# Side-chain replacements in a nanobody against ribosomal protein uS15

The starting design was a 122-residue nanobody, modelled with its CDR2 and CDR3 loops against helices and adjoining loops of Escherichia coli small ribosomal subunit protein uS15. All structures and binding outcomes were computed rather than measured.

Target: MSLSTEATAKIVSEFGRDANDTGSTEVQVALLTAQINHLQGHFAEHKKDHHSRRGLLRMVSQRRKLLDYLKRKDVARYTQLIERLGLRR

Starting nanobody: QVQLVESGGALVQPGGSLRLSCAASGFTDEKTLWRWYRQAPGKEREWVATITASGAIEAYEDSVKGRFTISRDDARNTVYLQMNSLKPEDTAVYYCAKDLSPSVFRIPIYSWGQGTQVTVSS

Predicted complex (target, then binder):
């Protein structure tokens, strides 16, 4: 279920404020988004995996909480993040 | 000056497939975000798909999920849109956009192509 080391490093490099920014809200949301997308692809191929479905729902809820937090704290950062992740229409 | 050129648009029958390409020329960072948009006659331009700079994340508008796939080739500074199971409502001019911002922590500044026509009709 975890992302590869290479995929994780790419996301931290792209969405972090610097090379050591592994815990920022933006990085956490981006990592969750990649994990959610991976699991959604898994469901397209393995429709009966109910254990992974609960994991997916928890990750979606966690991402929503982080996004709500970021929106309250800094609307500009929130707007940039959802644009870059394709979460804004 | 960055120029984007879309290609691959055509007339196809419902259920058909097309692959659109968009190549960037001029001086630009090859590893930035790409998006596809489309605009049907008399309608506003709407977002279709996004691929992030690293390629690690892809996102799609709900009506195209499972039918369209965005991909990138950074060596050629090119983005693609594979369109399968095409429907008449997919008829539009398709535009690519590439982020030109110097940092992901700034509002994206998009360069746009001139568009390529896709027509789905029997």
């Amino acid at each position: 279920m975890s992302l590869s080391t290479e995929a994780t490093a790419k996301i931290v490099s792209e969405f972090g404020r610097d090379a050591n920014d592994t815990g920022s809200t933006e990085v956490q949301v981006a990592l969750l988004t990649a994990q959610i997308n991976h699991l959604q692809g898994h469901f397209a191929e393995h429709k009966k995996d109910h254990h992974s479905r609960r994991g997916l729902l928890r990750m979606v809820s966690q991402r929503r909480k982080l996004l709500d937090y970021l929106k309250r704290k800094d609307v500009a950062r929130y707007t940039q993040l959802i644009e870059r992740l394709g979460l804004r229409r | 000056q960055v120029q984007l050129v879309e290609s691959g648009g055509a007339l196809v029958q419902p259920g058909g497939s097309l692959r659109l390409s968009c190549a960037a020329s001029g001086f630009t960072d090859e590893k930035t975000l790409w998006r596809w948009y489309r605009q049907a006659p008399g309608k506003e331009r709407e977002w279709v798909a996004t691929i992030t700079a690293s390629g690690a994340i892809e996102a799609y508008e709900d009506s195209v999920k499972g039918r369209f796939t965005i991909s990138r080739d950074d060596a050629r500074n090119t983005v693609y849109l594979q369109m399968n199971s095409l429907k008449p409502e997919d008829t539009a001019v398709y535009y690519c956009a590439k982020d030109l911002s110097p940092s992901v922590f700034r509002i994206p500044i998009y360069s746009w192509g001139q568009g390529t026509q896709v027509t789905v009709s029997s």

With each chain numbered sequentially, CDR2 hydrogen-bonded to target Glu14 and Asn37 and covered target Ala30, Thr33 and Ala34. CDR3 gathered around target Arg84, while binder Arg35 and Glu61 formed salt bridges with target Glu83 and Arg89, respectively. Each nanobody mutant was made from the best design so far, the incumbent.

## Leu33Ile and Arg35Gly

In CDR1, Leu33 lay against target Arg84, and Arg35 paired with target Glu83. Judged against the incumbent, Leu33Ile with Arg35Gly conferred diminished predicted binding. No reliable pose emerged; glycine cannot form the salt bridge, which may have contributed.

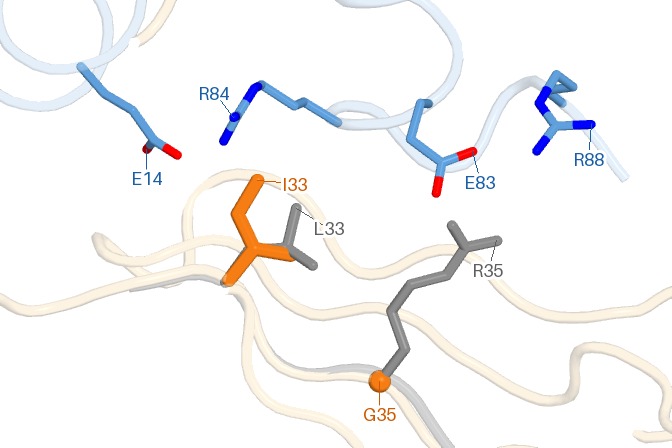
Leu33Ile and Arg35Gly overlaid on the earlier pose near target Glu83 and Arg84, with old side chains gray, new ones orange and target residues blue. The close-ups each come from a single predicted structure, whose polar contacts are dashed; a bond that most other predictions lack is treated as absent in the text.

## Ile57Val and Arg106Thr

Ile57 covered target Ala30, Thr33 and Ala34, while Arg106 made a backbone hydrogen bond to target Arg84. With Ile57Val and Arg106Thr, modelled association was strongly disfavored. The pose was uncertain, though valine might underfill this helical patch.

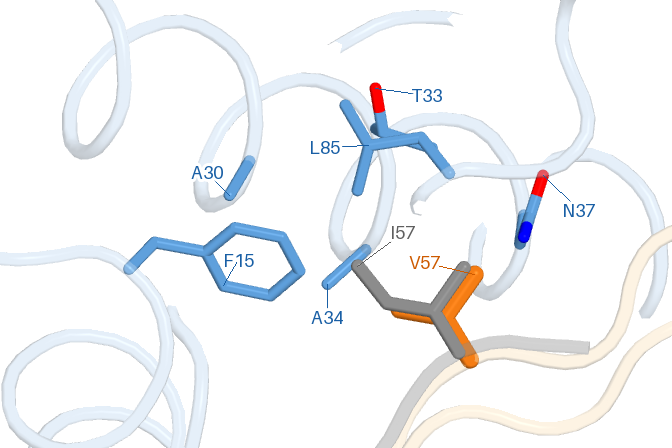
Ile57Val overlaid on the earlier pose near target Ala30, Thr33 and Ala34.

## Ile57Leu

Ile57Leu alone altered the CDR2 side chain covering that same patch. Its predicted effect was to weaken binding. The mutant could not be placed confidently, but since these residues are isomers, shape probably mattered.

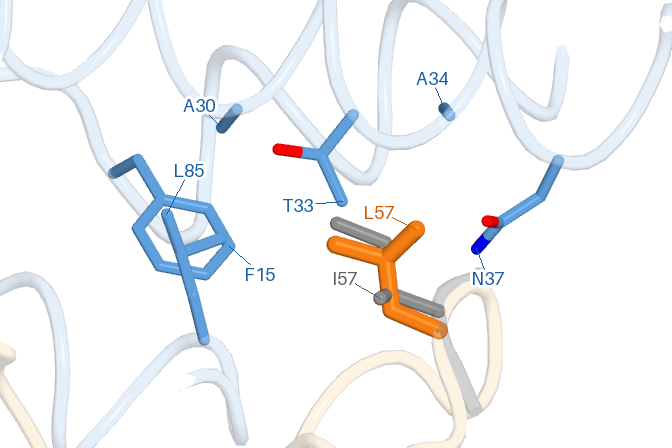
Ile57Leu beside target Ala30, Thr33 and Ala34.

## Ser101Asn and Ile107Pro

In CDR3, Ser101 grazed target Arg84, and Ile107 grazed target Gln80 and Arg84. The complex bearing Ser101Asn and Ile107Pro was predicted to be tighter, and both were kept. Their contacts stayed marginal, but binder Trp47 gained packing against target Arg89, as did binder Tyr110 against target Glu83. Proline may have stiffened the loop, although neither replacement was tested alone.

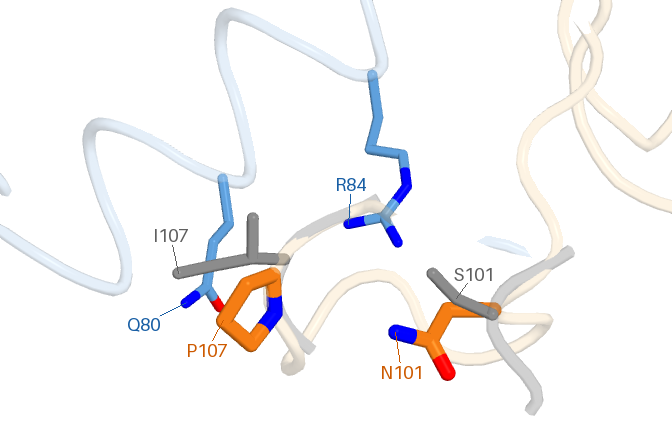
Ser101Asn and Ile107Pro near target Gln80 and Arg84.

## Thr52Tyr and Ala56Leu

In CDR2, Thr52 skirted target Glu14, Phe15 and Arg84, while Ala56 rested on target Ile11. As a result of Thr52Tyr and Ala56Leu, computed affinity fell sharply. No dependable pose was found; the added bulk perhaps crowded the interface.

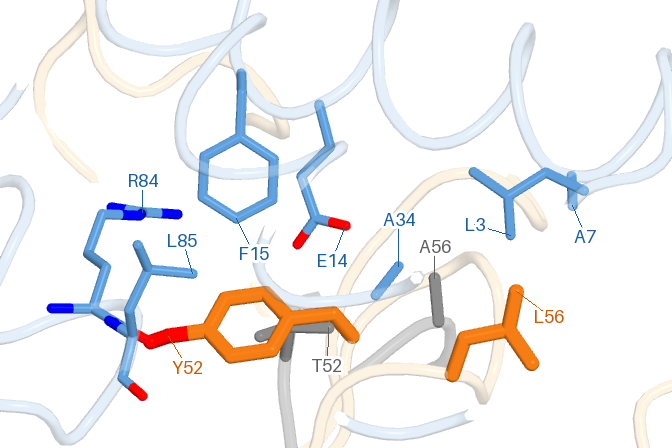
Thr52Tyr and Ala56Leu near target Ala7, Glu14, Phe15 and Arg84.

## Leu33Thr

Leu33Thr shortened the CDR1 side chain lying against target Arg84. This mutant was expected to bind more tightly and became the incumbent. Threonine only brushed the arginine, suggesting that a smaller, more polar neighbor suited that charged residue.

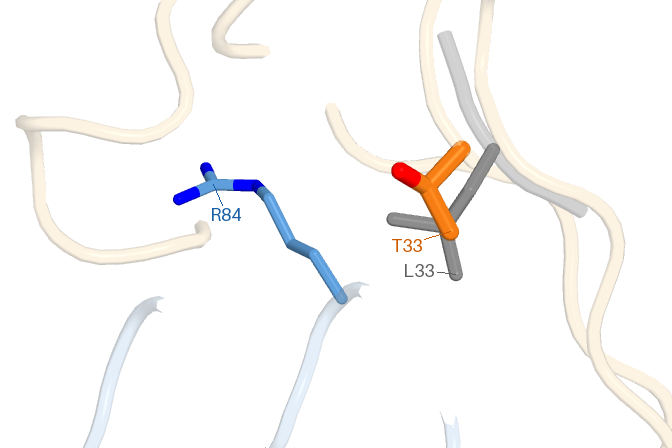
Leu33Thr beside target Arg84.

## Ser54Arg and Tyr110Met

Ser54 and Tyr110 packed against and hydrogen-bonded to target Glu14 and Glu83, respectively. Ser54Arg with Tyr110Met conferred greatly diminished predicted binding. The pose was unresolved, but losing hydroxyls that served target carboxylates was a plausible cause.

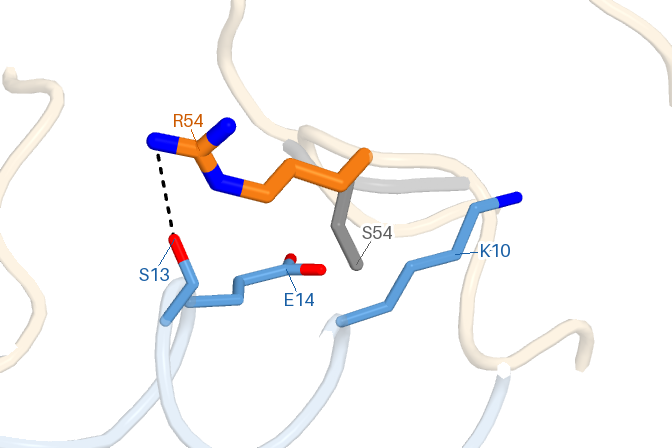
Ser54Arg near target Lys10, Ser13 and Glu14.

## Ala56Ile and Glu58Thr

Ala56 rested on target Ile11, while Glu58 now scarcely reached target Asn37. With Ala56Ile and Glu58Thr, modelled association was favored, and both were carried forward. Ile56 spanned target Ala7, Lys10 and Ile11, and Thr58 made a backbone hydrogen bond to target Asn37. Together these gains apparently outweighed binder Ser54's lost packing against target Lys10 and Glu14.

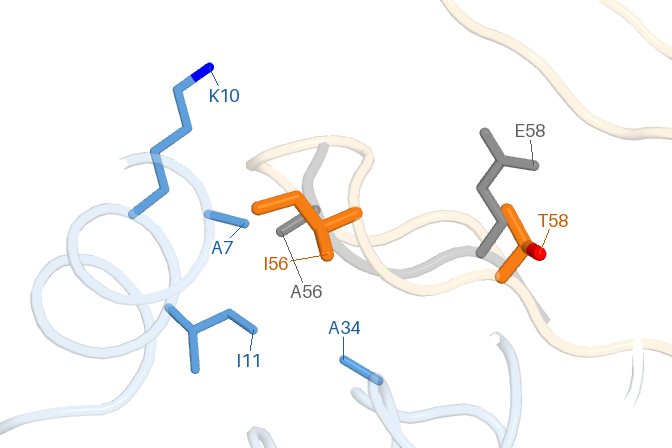
Ala56Ile and Glu58Thr with target Ala7, Lys10, Ile11 and Ala34.

## Arg35Tyr and Ile57Tyr

Arg35 now hydrogen-bonded to the backbone of target Glu83, and Ile57's patch included target Leu85. The predicted effect of Arg35Tyr with Ile57Tyr was to weaken binding severely. No trustworthy pose resulted; rigid aromatic rings may have fitted either site poorly.

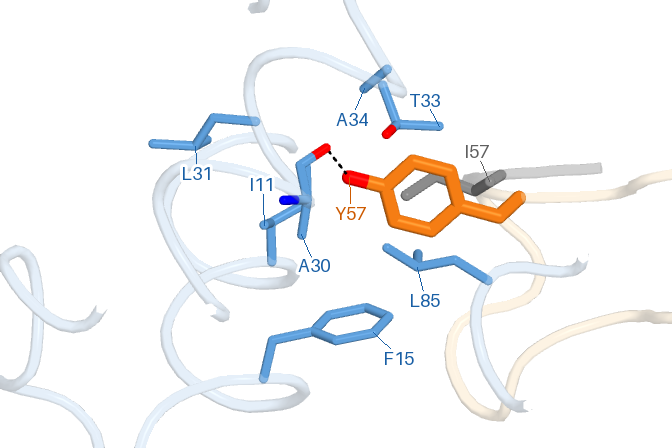
Ile57Tyr among target Ala30, Thr33, Ala34 and Leu85.

## Val104Trp and Tyr110Arg

Val104 nestled against target Phe15 and Arg84, and Tyr110 hydrogen-bonded to target Glu83. The complex bearing Val104Trp and Tyr110Arg was predicted to be far looser. Trp104 additionally reached target Arg17, Glu26 and Gln80, and Arg110 paired with target Glu83. However, target Arg84 lost its backbone hydrogen bond with binder residue 104 and its salt bridge with binder Asp99, and binder Phe105 lost packing, suggesting a displaced CDR3.

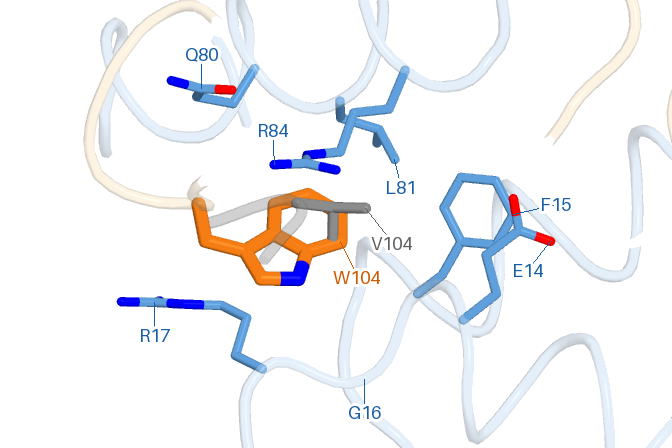
Val104Trp among target Phe15, Arg17, Gln80 and Arg84.

## Thr33Gly

Thr33Gly removed a side chain that only brushed target Arg84. Computed affinity held about level, and threonine was retained. Glycine made no persistent contact, implying that this position contributed little directly.

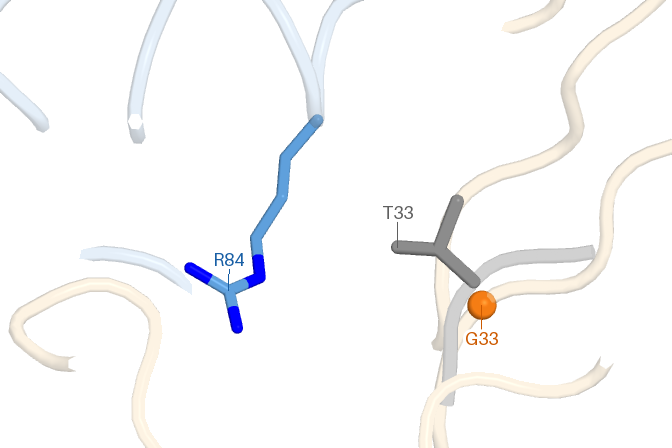
Thr33Gly near target Arg84.

## Trp34Met

Trp34Met changed a CDR1 residue without stable target contacts. The mutant was expected to bind about as tightly, so the incumbent stood. Methionine likewise stayed off the target, probably explaining the tolerance, although binder Ser54 regained packing against target Lys10.

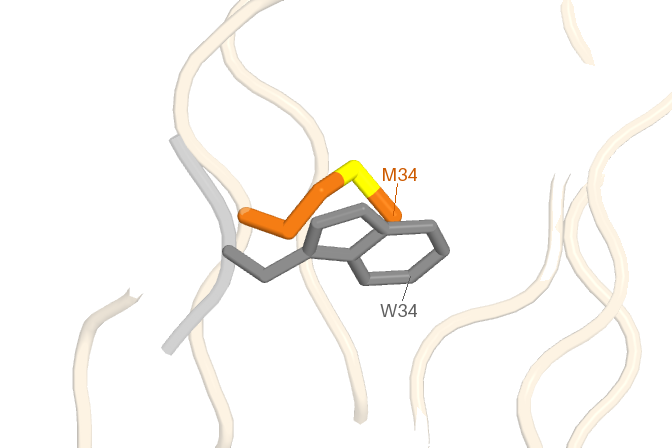
Trp34Met, with no target residue close enough to draw.

## Arg35Leu and Ile57Leu

Arg35 bonded to the backbone of target Glu83, and Ile57 covered target Ala30, Thr33, Ala34 and Leu85. Arg35Leu with Ile57Leu conferred much poorer predicted binding. Leu35 made no lasting contact, Leu57 traded target Ala30 and Leu85 for Phe15, and binder Thr58 lost its bond to target Asn37. A new hydrogen bond from binder Thr52 to target Glu14 evidently could not compensate.

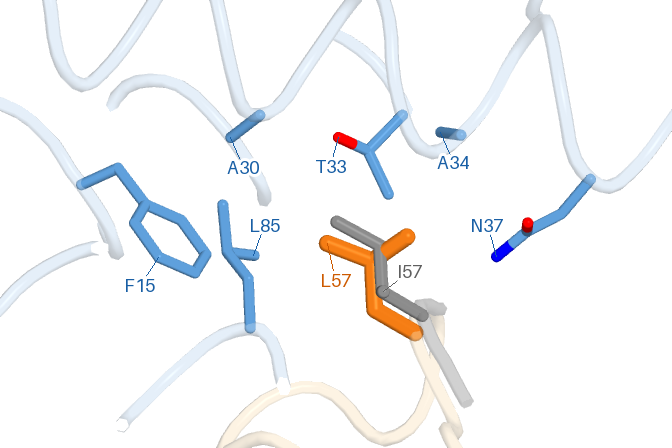
Ile57Leu among target Phe15, Ala30, Thr33, Ala34 and Leu85.

## Ser54Gly

Ser54Gly replaced a serine that held target Glu14 through both backbone and side-chain hydrogen bonds. Modelled association was heavily disfavored. Only the backbone bond survived, and binder Phe105 lost its packing against target Phe15. The hydroxyl was probably an anchor, though glycine's flexibility may also have hurt.

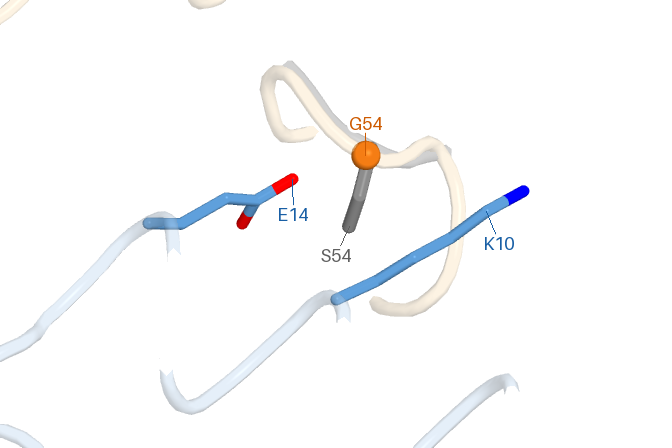
Ser54Gly beside target Lys10 and Glu14.

## Ser54Arg and Val104Trp

Ser54 held target Glu14, while Val104 met target Phe15 and Arg84. Ser54Arg with Val104Trp was predicted to weaken binding greatly. Arg54 bonded to target Ser13 but lacked the side-chain bond to target Glu14. Trp104 reached target Glu26 and Leu81 but lost the backbone bond to target Arg84, and binder Phe105 and Pro108 lost packing. The new contacts seemingly came at the expense of better ones.

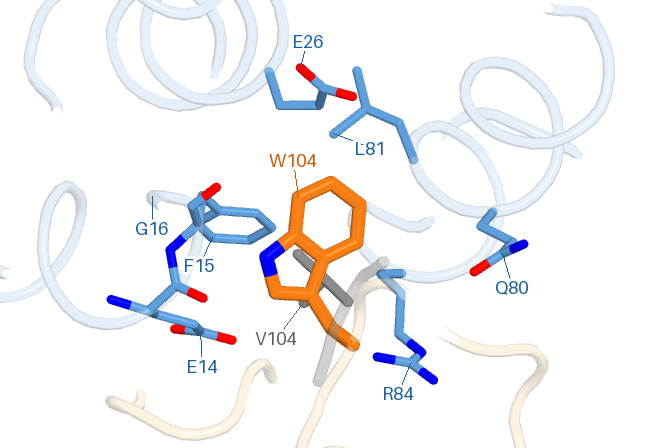
Val104Trp among target Phe15, Glu26, Leu81 and Arg84.

## Ile57Leu and Ala59Leu

Ile57 occupied its helical patch, and Ala59 lay on target Gly86. The complex bearing Ile57Leu and Ala59Leu was predicted to be much looser. Leu57 again exchanged target Ala30 and Leu85 for Phe15, while Leu59 met target Leu85 instead of Gly86. CDR2 presumably fitted less well, despite a new salt bridge between binder Asp62 and target Arg89.

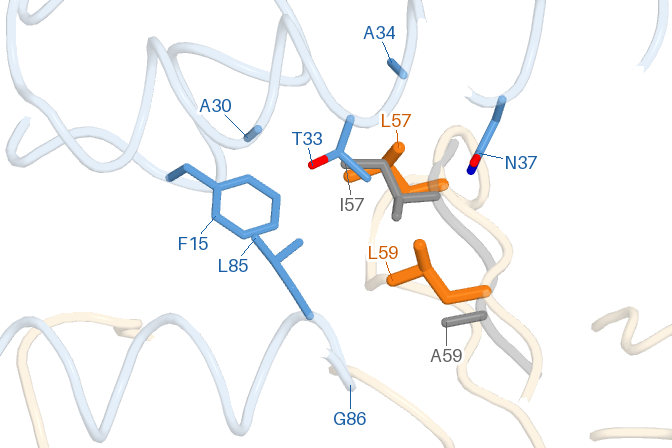
Ile57Leu and Ala59Leu near target Phe15, Ala30, Leu85 and Gly86.

## Thr52Gln

Thr52 by now sat against target Phe15. As a result of Thr52Gln, computed affinity dropped steeply. Glutamine gave up that contact and only skimmed target Glu14 and Arg84, suggesting that compact, branched threonine better suited the aromatic ring.

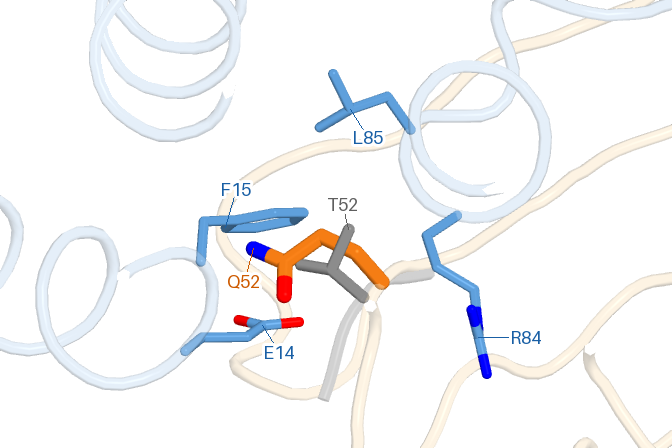
Thr52Gln near target Glu14, Phe15 and Arg84.

## Thr50Asn and Thr58His

Thr50 lightly touched target Arg84 and Gly86, and Thr58 made a backbone hydrogen bond to target Asn37. The mutant with Thr50Asn and Thr58His was expected to bind more weakly. His58 kept that bond and Asn50 added one to the backbone of target Arg84, so the contacts did not explain the decline.

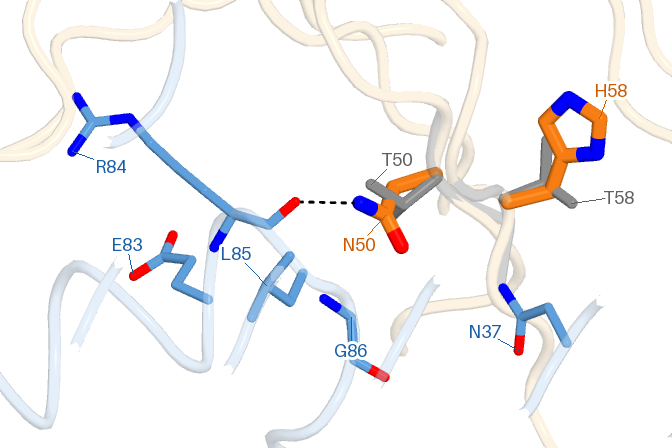
Thr50Asn and Thr58His with target Asn37, Arg84 and Gly86.

## Thr33Tyr and Val104Asn

Thr33 brushed target Arg84, while Val104 packed against target Phe15 and Arg84. Thr33Tyr with Val104Asn conferred sharply diminished predicted binding. Tyr33 leaned on target Arg84, and Asn104 hydrogen-bonded to target Glu14 and Arg84. The original backbone bond to target Arg84 disappeared, however, and binder Phe105 and Pro108 lost packing, perhaps reflecting an unseated CDR3.

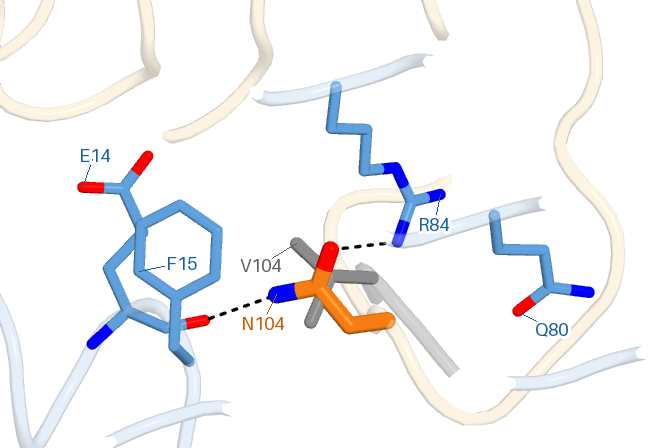
Val104Asn among target Glu14, Phe15 and Arg84.

## The final design and what the target favors

The best design carried Leu33Thr, Ala56Ile, Glu58Thr, Ser101Asn and Ile107Pro. Its interface was confidently modelled, and its predicted binding was far better than that of the start.

Final nanobody: QVQLVESGGALVQPGGSLRLSCAASGFTDEKTTWRWYRQAPGKEREWVATITASGIITAYEDSVKGRFTISRDDARNTVYLQMNSLKPEDTAVYYCAKDLNPSVFRPPIYSWGQGTQVTVSS

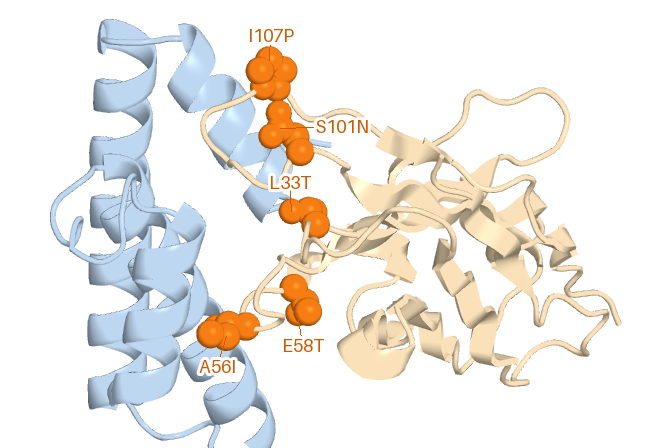
The final complex, with the target pale blue, the binder pale orange and side chains differing from the start as orange spheres.

In CDR2, the predictions favored closely fitted side chains: compact Thr52 against target Phe15, the Ser54 hydroxyl on target Glu14, and β-branched Ile57 over target Ala30, Thr33, Ala34 and Leu85. They also favored hydrophobic Ile56 along target Ala7, Lys10 and Ile11, introduced together with Thr58 beside target Asn37.

Around target Arg84, the preferred arrangement kept the binder's Asp99 salt bridge, backbone hydrogen bonds from Ser103, Val104 and Arg106, the Asn101 and Pro107 pair, and a small residue at position 33. Binder Phe105 covered target Phe15, binder Arg35 and Tyr110 hydrogen-bonded to target Glu83, and binder Trp47 and Glu61 engaged target Arg89.

The predictions argued against glutamine at binder position 52, glycine at 54 and leucine at 57. From paired replacements only, they also discouraged removing Arg35 or making residue 104 bulky or polar. Added contacts did not improve predicted binding when they cost the existing hydrogen bonds to target Glu14 or Arg84.